# Building a nanobody interface on a BolA-like protein

The target is a BolA-like protein, and the binder is a nanobody. The chemical problem is a mixed surface: greasy and aromatic side chains sit right beside acids and lysines. A binder has to bury the first group without leaving the charges of the second unanswered.

Everything here, structures and outcomes alike, comes from computation rather than measurement, so read the effects as likely but untested. Nobody knows yet whether any of these designs really binds.

Target sequence: MSLKAKLEEALTKALKPTFLELIDQSGGCGPSFVIKIVSKQFTNVKLLERHRMVNSAIAEHMPLIHSVSMKCKTPEEFHTETQNM

Starting nanobody: QVQLQESGGGLVQAGGSLRLSCAASGSTSSINILGWYRQAPGKLRELVAAISTSGSTFYADSVKGRFTISRDNAKNTVYLQMNSLKAEDTAVYYCNAESITFFRDIQYWGQGTQVTVSS

Here is the predicted structure of the unmutated complex.
Amino acid sequence: MSLKAKLEEALTKALKPTFLELIDQSGGCGPSFVIKIVSKQFTNVKLLERHRMVNSAIAEHMPLIHSVSMKCKTPEEFHTETQNM
Amino acid sequence: QVQLQESGGGLVQAGGSLRLSCAASGSTSSINILGWYRQAPGKLRELVAAISTSGSTFYADSVKGRFTISRDNAKNTVYLQMNSLKAEDTAVYYCNAESITFFRDIQYWGQGTQVTVSS
Repeated sequence: MSLKAKLEEALTKALKPTFLELIDQSGGCGPSFVIKIVSKQFTNVKLLERHRMVNSAIAEHMPLIHSVSMKCKTPEEFHTETQNM
Repeated sequence: QVQLQESGGGLVQAGGSLRLSCAASGSTSSINILGWYRQAPGKLRELVAAISTSGSTFYADSVKGRFTISRDNAKNTVYLQMNSLKAEDTAVYYCNAESITFFRDIQYWGQGTQVTVSS
């Protein structure tokens, strides 16, 4: 099972996301990912704590990861995203 | 860059169905998420449905069970099947593509297609 698949499994088990996209941005420096995760568990949770929850979920795999960036949203935040047209 | 073209909008009676299509062209290999937004007169734009490259889907509560998002990766096309339409579904529907990298997110938008549901 790939590192990406292991991360997806870990995030799914720990955070039960309603939407998950793990984007592989790995290059010459080693495995790197952008995580877009939507979970009800982030409701009324400050951004720093959301990042801690994600880091805890994938902690077992962190020694294999060069870098990770994360975008952590609630379903309501994801739904009400506003963009100028 | 990426160009998005919606089709399939129109006038339909309440309880009816429509299927929206959105064809993506240009630098489409970088697209990570495709979605549909809608904006009714006097309201903010809202996300209706989204689909990731892995097939993960999101639906707004107001459309769950009635709308289905799907994509054809070979054609770079996303669809929105809209069943059991209600007057409150009346809006301009916009196709959206998101390209996500470590350094930036880029969003692309279609011109919109009108959906009007009459009772």

Numbering runs straight along each chain, not by an antibody scheme. On the target, F19, P75 and F78 form a greasy patch beside H79, with E21, K36, K71 and E81 supplying charge nearby. I23, V34, Q25 and the strand S67 to S69 lie under the binder's CDR3. In the starting model, CDR2 covers the greasy patch, while E98 and D105 in CDR3 pair with K36 and K71.

Each round tried one swap on the best design so far. A swap was kept only if it was predicted to improve binding.

## F102W

The binder's F102, in CDR3, packed against target residues Q25, V34, S67, V68 and S69, and its backbone hydrogen-bonded to Q25. The swap put a larger aromatic there.

Relative to the best design so far, F102W was predicted to bind worse, so F102 stayed. The model couldn't settle on a placement for the variant, so there are no new contacts to read. Tryptophan's extra bulk may simply not suit a spot that phenylalanine already filled.

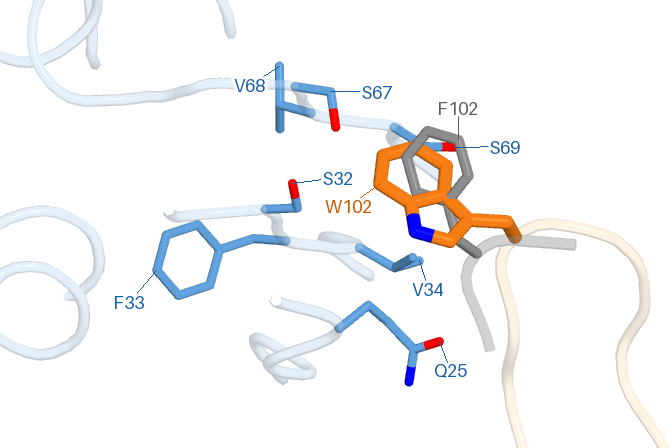
Close-up of F102W with target residues Q25, V34, S67, V68 and S69; the old side chain is gray, the new one orange and the target's residues blue. In every panel, a dashed line is a polar contact in that particular model; the text goes by what most predictions agree on, which may be fewer bonds.

## F58S

F58, in the binder's CDR2, lay against F19, P75, F78 and H79 of the target. Serine is small and polar.

The predicted consequence of F58S was weakened binding, and F58 stayed. Again no trustworthy pose came out. The likely reason is that serine is too small and too polar to replace a ring on a greasy patch.

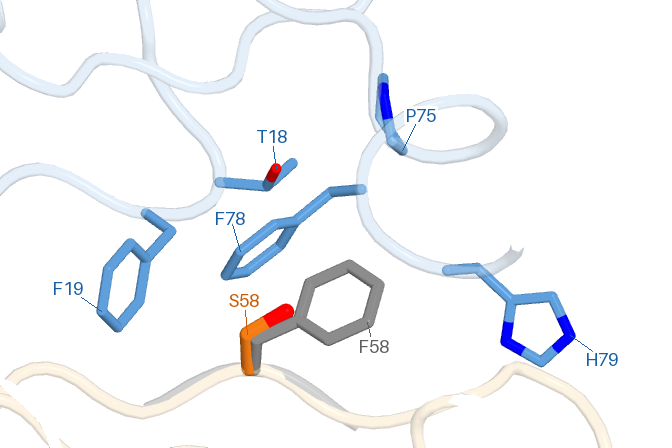
Close-up of F58S, laid onto the earlier design's pose, with target residues F19, P75, F78 and H79.

## I51V

I51, also in CDR2, only grazed the target's F19. Valine is the same kind of side chain, slightly shorter.

Binding-wise, the I51V variant was predicted to be about unchanged, and it wasn't carried forward. V51 grazed F19 just as lightly. Elsewhere, the binder's Y37 and Q107 gained hydrogen bonds to Q83, while W109 lost its contact with M85. A small trim at a residue that contributes little contact would be expected to matter little.

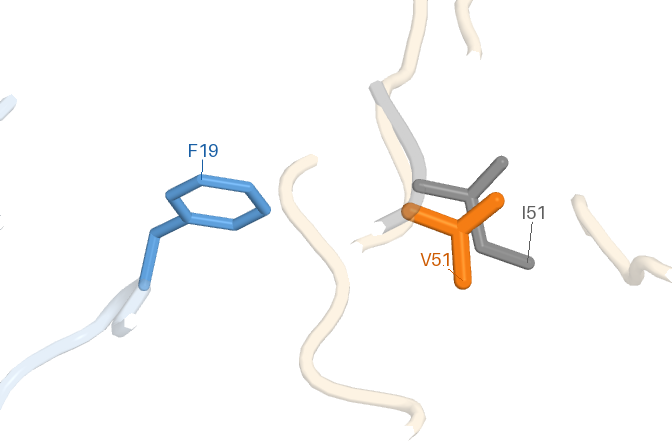
Close-up of I51V with target residue F19.

## T101A

T101, in CDR3, packed on the target's Q25. Alanine removes the hydroxyl and some of the bulk.

On the matter of T101A, binding was predicted to suffer, so T101 stayed. The variant's pose was uncertain, and one lost contact doesn't obviously explain the result.

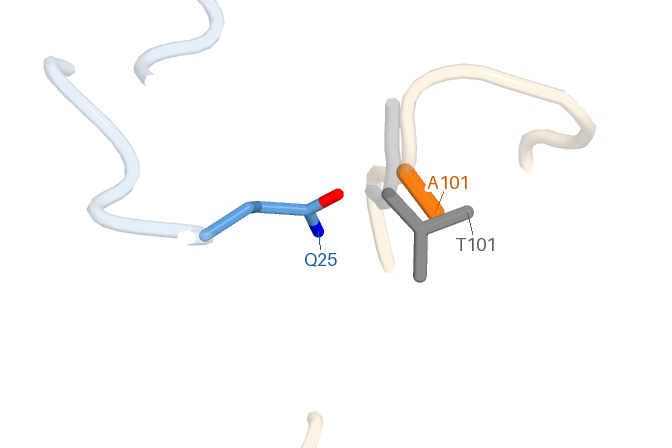
Close-up of T101A with target residue Q25.

## F58L

Back to F58 and its contacts with F19, P75, F78 and H79. Leucine, unlike serine, keeps the position greasy but gives up the ring.

With F58L, the binder was predicted to hold the target less tightly, and F58 stayed. There was no reliable pose here either. Taken with F58S, this suggests that greasiness alone isn't enough and that the aromatic ring itself matters.

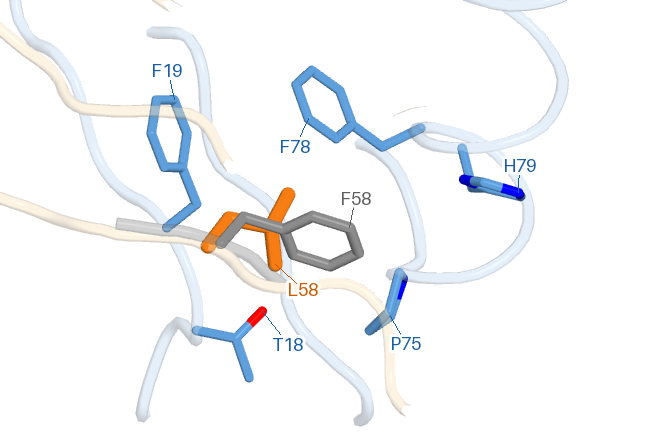
Close-up of F58L with target residues F19, P75, F78 and H79.

## E98W

E98, in CDR3, formed a salt bridge with the target's K36. Tryptophan trades that negative charge for a large, neutral aromatic.

Relative to the best design so far, E98W was predicted to bind worse, and E98 stayed. The model gave no dependable placement for W98. Losing the charge that answered K36 is the likeliest cause.

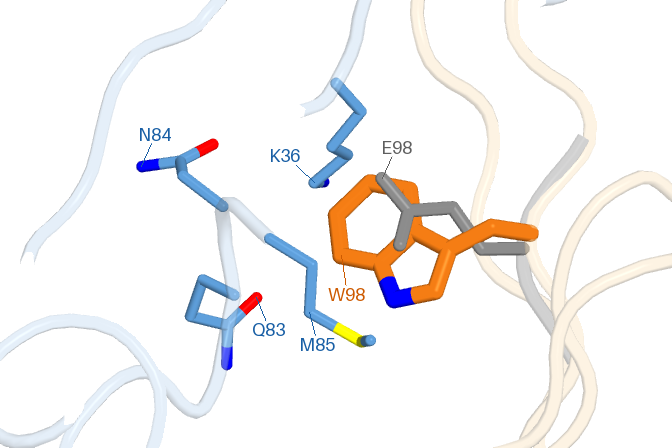
Close-up of E98W with target residues K36, Q83 and M85.

## S56V

S56, in CDR2, used its side chain to hydrogen-bond to the backbone of the target's L20. Valine is of similar size but can't make that bond.

The predicted consequence of S56V was weakened binding, so S56 stayed. The pose was unclear, but valine probably gave up the hydrogen bond without adding enough contact to pay for it.

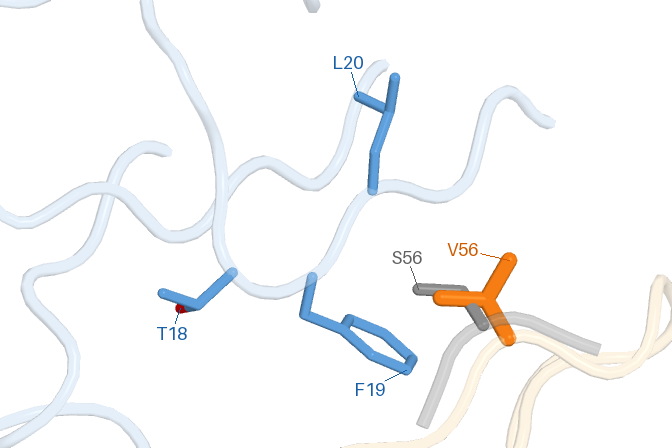
Close-up of S56V with target residues T18, F19 and L20.

## S56W

Same position, same starting hydrogen bond to the L20 backbone, but now a side chain far larger than valine.

Binding-wise, the S56W variant was predicted to be greatly improved, and it became the best design so far. W56 hydrogen-bonded to E8 and spread over T12, P17, T18, F19 and L20. I33 and T53 of the binder now packed on E21, though S52 lost its hydrogen bond there. The probable reason is reach: tryptophan covers a stretch of target that serine and valine are too small to cover.

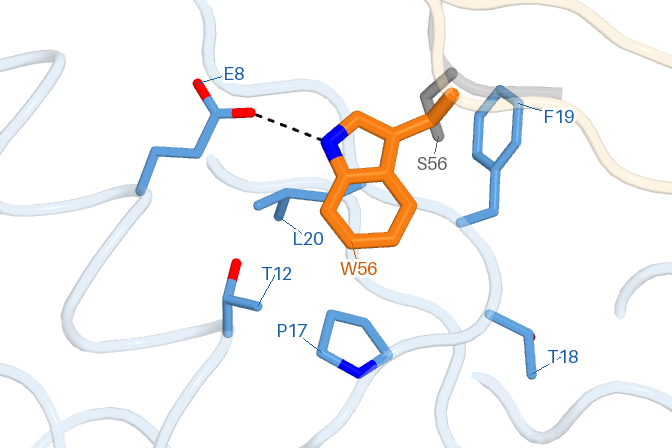
Close-up of S56W with target residues E8, T12, P17, T18, F19 and L20.

## D105E

D105, in CDR3, packed on the target's K71 and formed a salt bridge with it. Glutamate keeps the charge on a longer arm.

On the matter of D105E, binding was predicted to be about unaffected, so the swap wasn't carried forward. E105 kept the K71 salt bridge but came near the like-charged E81, and the binder's Q107 gained contact with M85. Keeping the charge probably kept most of the value.

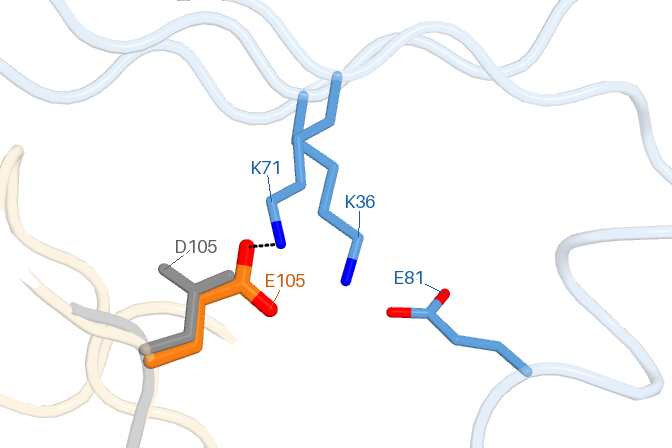
Close-up of D105E with target residues K36, K71 and E81.

## T101W

T101 now touched Q25 and V34 only lightly. Where alanine had made the position smaller, tryptophan made it much bigger.

With T101W, the binder was predicted to hold the target less tightly, and T101 stayed. W101 itself gained nothing, grazing Q25, while the neighboring F102 lost its packing on V34, S67 and V68. The big ring may have pushed F102 out of place.

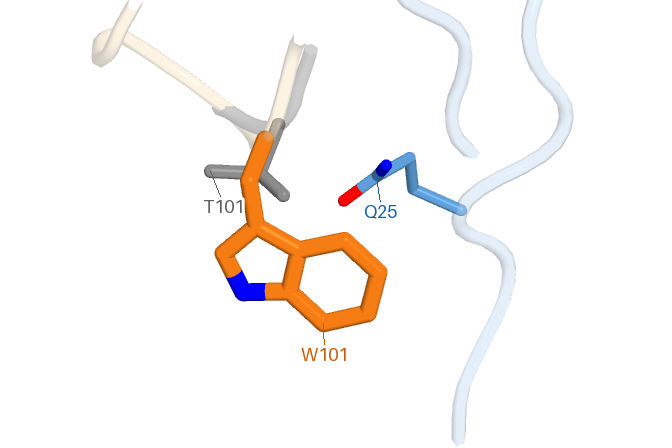
Close-up of T101W with target residue Q25.

## I100L

I100, in CDR3, packed on I23 and V34 of the target. Leucine has the same size and greasiness but branches differently.

Relative to the best design so far, I100L was predicted to bind better, and it was carried forward alongside S56W. L100 packed on E21 and K36 instead, and its backbone hydrogen-bonded to Q25. I33 lost its contact with K36, and T53 its contact with E21. With contacts both won and lost, the gain isn't clearly explained; a better fit of leucine's shape is only a guess.

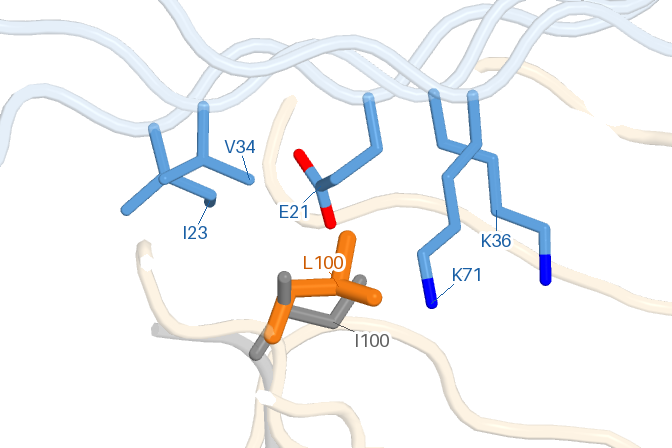
Close-up of I100L with target residues E21, I23, V34 and K36.

## D105E, with S56W and I100L in place

D105 still packed on K71 and held its salt bridge. The same swap was now tried beside L100.

The predicted consequence of D105E was weakened binding this time, and D105 stayed. E105 still packed on K71, but its salt bridge went to K36, and it again sat near E81. Lengthening the acid probably cost the pairing with K71, so this swap seems to depend on its surroundings.

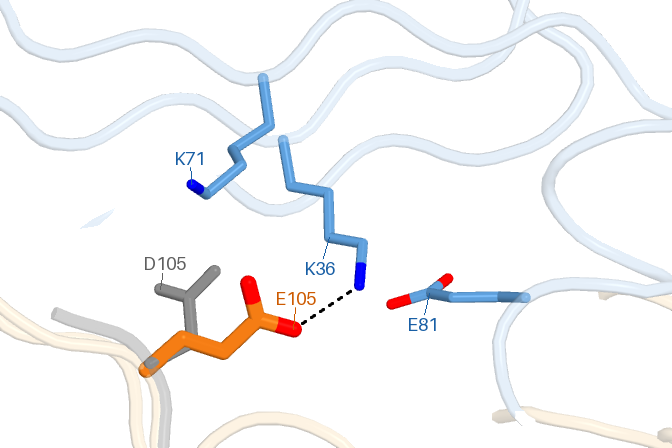
Close-up of D105E in the newer design with target residues K36, K71 and E81.

## E98W, with S56W and I100L in place

E98 still bridged to K36, though it also sat close to the like-charged E81.

Binding-wise, the E98W variant was predicted to be badly impaired, so E98 stayed. No placement could be trusted. As before, the lost negative charge opposite K36 is the likely reason, and removing the tension with E81 didn't make up for it.

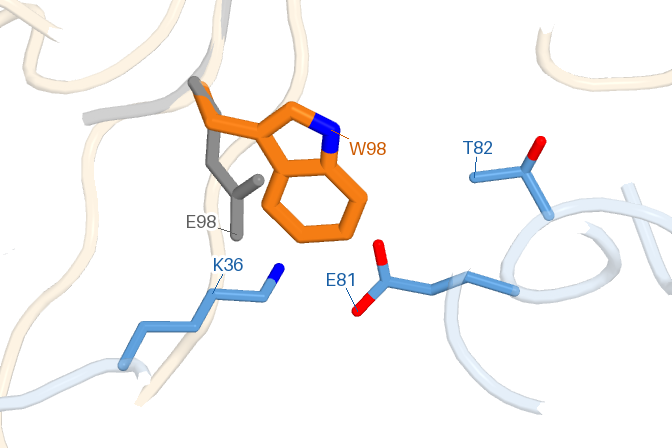
Close-up of E98W, laid onto the earlier design's pose, with target residues K36, E81 and T82.

## W56S

This swap undid S56W while leaving I100L in place. W56 hydrogen-bonded to E8 and packed on P17, T18, F19 and L20.

On the matter of W56S, binding was predicted to suffer heavily, and W56 stayed. S56 recovered its side-chain bond to the L20 backbone, S52 again hydrogen-bonded to E21, and T53 packed there. Those polar contacts probably couldn't replace the broad surface that tryptophan had covered.

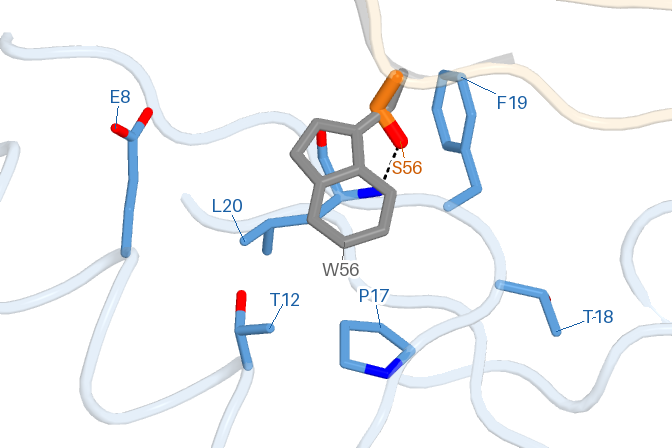
Close-up of W56S with target residues E8, P17, T18, F19 and L20.

## E98R

E98 faced K36 in a salt bridge, with E81 close by. Arginine reverses the charge, which might suit E81 but not K36.

With E98R, the binder was predicted to hold the target far less tightly, so E98 stayed. The pose was unreliable, but placing a positive charge near K36 would be expected to repel it.

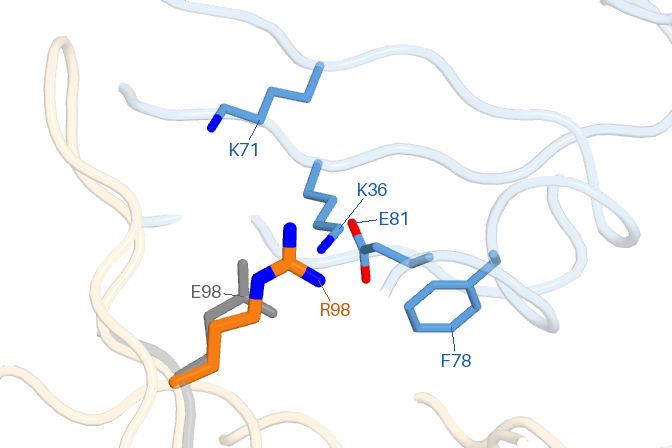
Close-up of E98R, laid onto the earlier design's pose, with target residues K36, K71 and E81.

## N32G

N32, in CDR1, packed on E21 and I23 of the target. Glycine removes the side chain altogether.

Relative to the best design so far, N32G was predicted to bind worse, and N32 stayed. G32 hardly met E21 or I23. T53 gained packing on E21 and S54 a hydrogen bond to E8, but L44 and R45 lost contacts with Q83, and E46 lost its hydrogen bond to H79. The missing side chain is the simplest explanation.

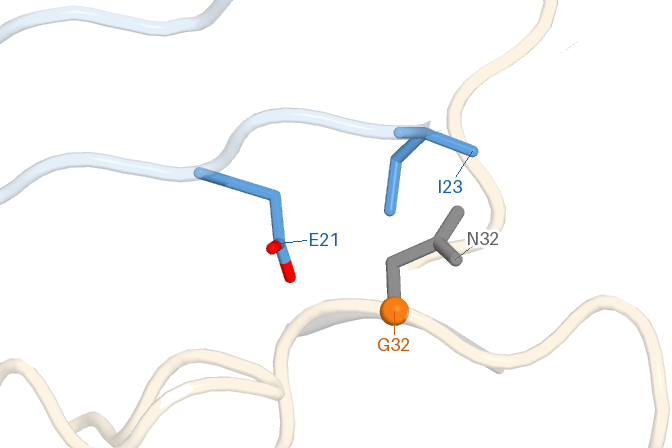
Close-up of N32G with target residues E21 and I23.

## Q107H

Q107, near the end of CDR3, only brushed E81 and T82. Histidine brings an aromatic ring in place of a flexible amide.

The predicted consequence of Q107H was strengthened binding, and it was carried forward with S56W and I100L. H107 packed on M85. A ring against that greasy side chain is a plausible source of the gain, though one contact is thin evidence.

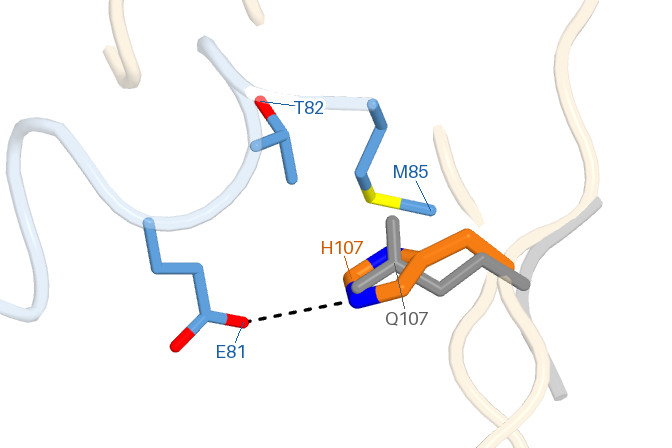
Close-up of Q107H with target residues E81, T82 and M85.

## D105H

D105 packed on K71 and formed a salt bridge with it. Histidine has a ring but lacks aspartate's negative charge.

Binding-wise, the D105H variant was predicted to be severely impaired, so D105 stayed. The model found no convincing pose. Losing the acid that paired with K71 is the probable reason.

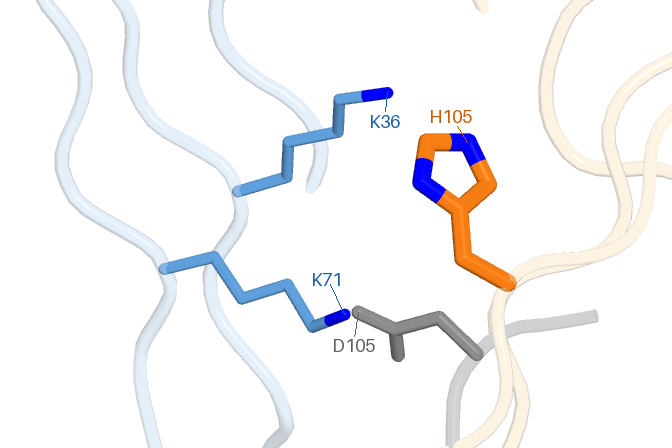
Close-up of D105H with target residues K36 and K71.

## The design that came out on top

The overall best carries S56W, I100L and Q107H, and is predicted to bind far better than the starting nanobody.

Final nanobody: QVQLQESGGGLVQAGGSLRLSCAASGSTSSINILGWYRQAPGKLRELVAAISTSGWTFYADSVKGRFTISRDNAKNTVYLQMNSLKAEDTAVYYCNAESLTFFRDIHYWGQGTQVTVSS

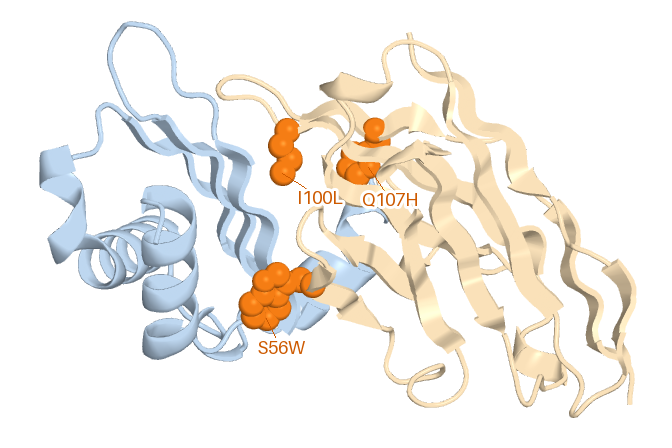
The whole final complex, with the target in pale blue, the binder in pale orange and the side chains that differ from the start as orange spheres.

## What this target wants from a binder

The predictions favor a broad aromatic cover over the greasy patch. Position 58 wants phenylalanine, on F19, P75, F78 and H79; both leucine and serine were predicted to be worse. Position 56 wants tryptophan, reaching from E8 to L20. Serine and valine were both predicted to fall short there, and undoing the tryptophan was predicted to be costly.

They also favor acids opposite the lysines. Position 98 should stay glutamate, facing K36; avoid the neutral tryptophan and the positive arginine. Position 105 should stay aspartate, facing K71. Glutamate was tolerated in one background but not in another, and histidine was predicted to be much worse.

In the rest of CDR3, size seems to matter. Keep F102 rather than tryptophan, and keep T101, since both a smaller and a larger side chain were predicted to hurt. Leucine at 100 and histidine at 107 were each predicted to help, but the contacts explain those gains less well. In CDR1, N32 should keep its side chain against E21 and I23. I51 can probably be trimmed to valine at no cost, but with no expected gain.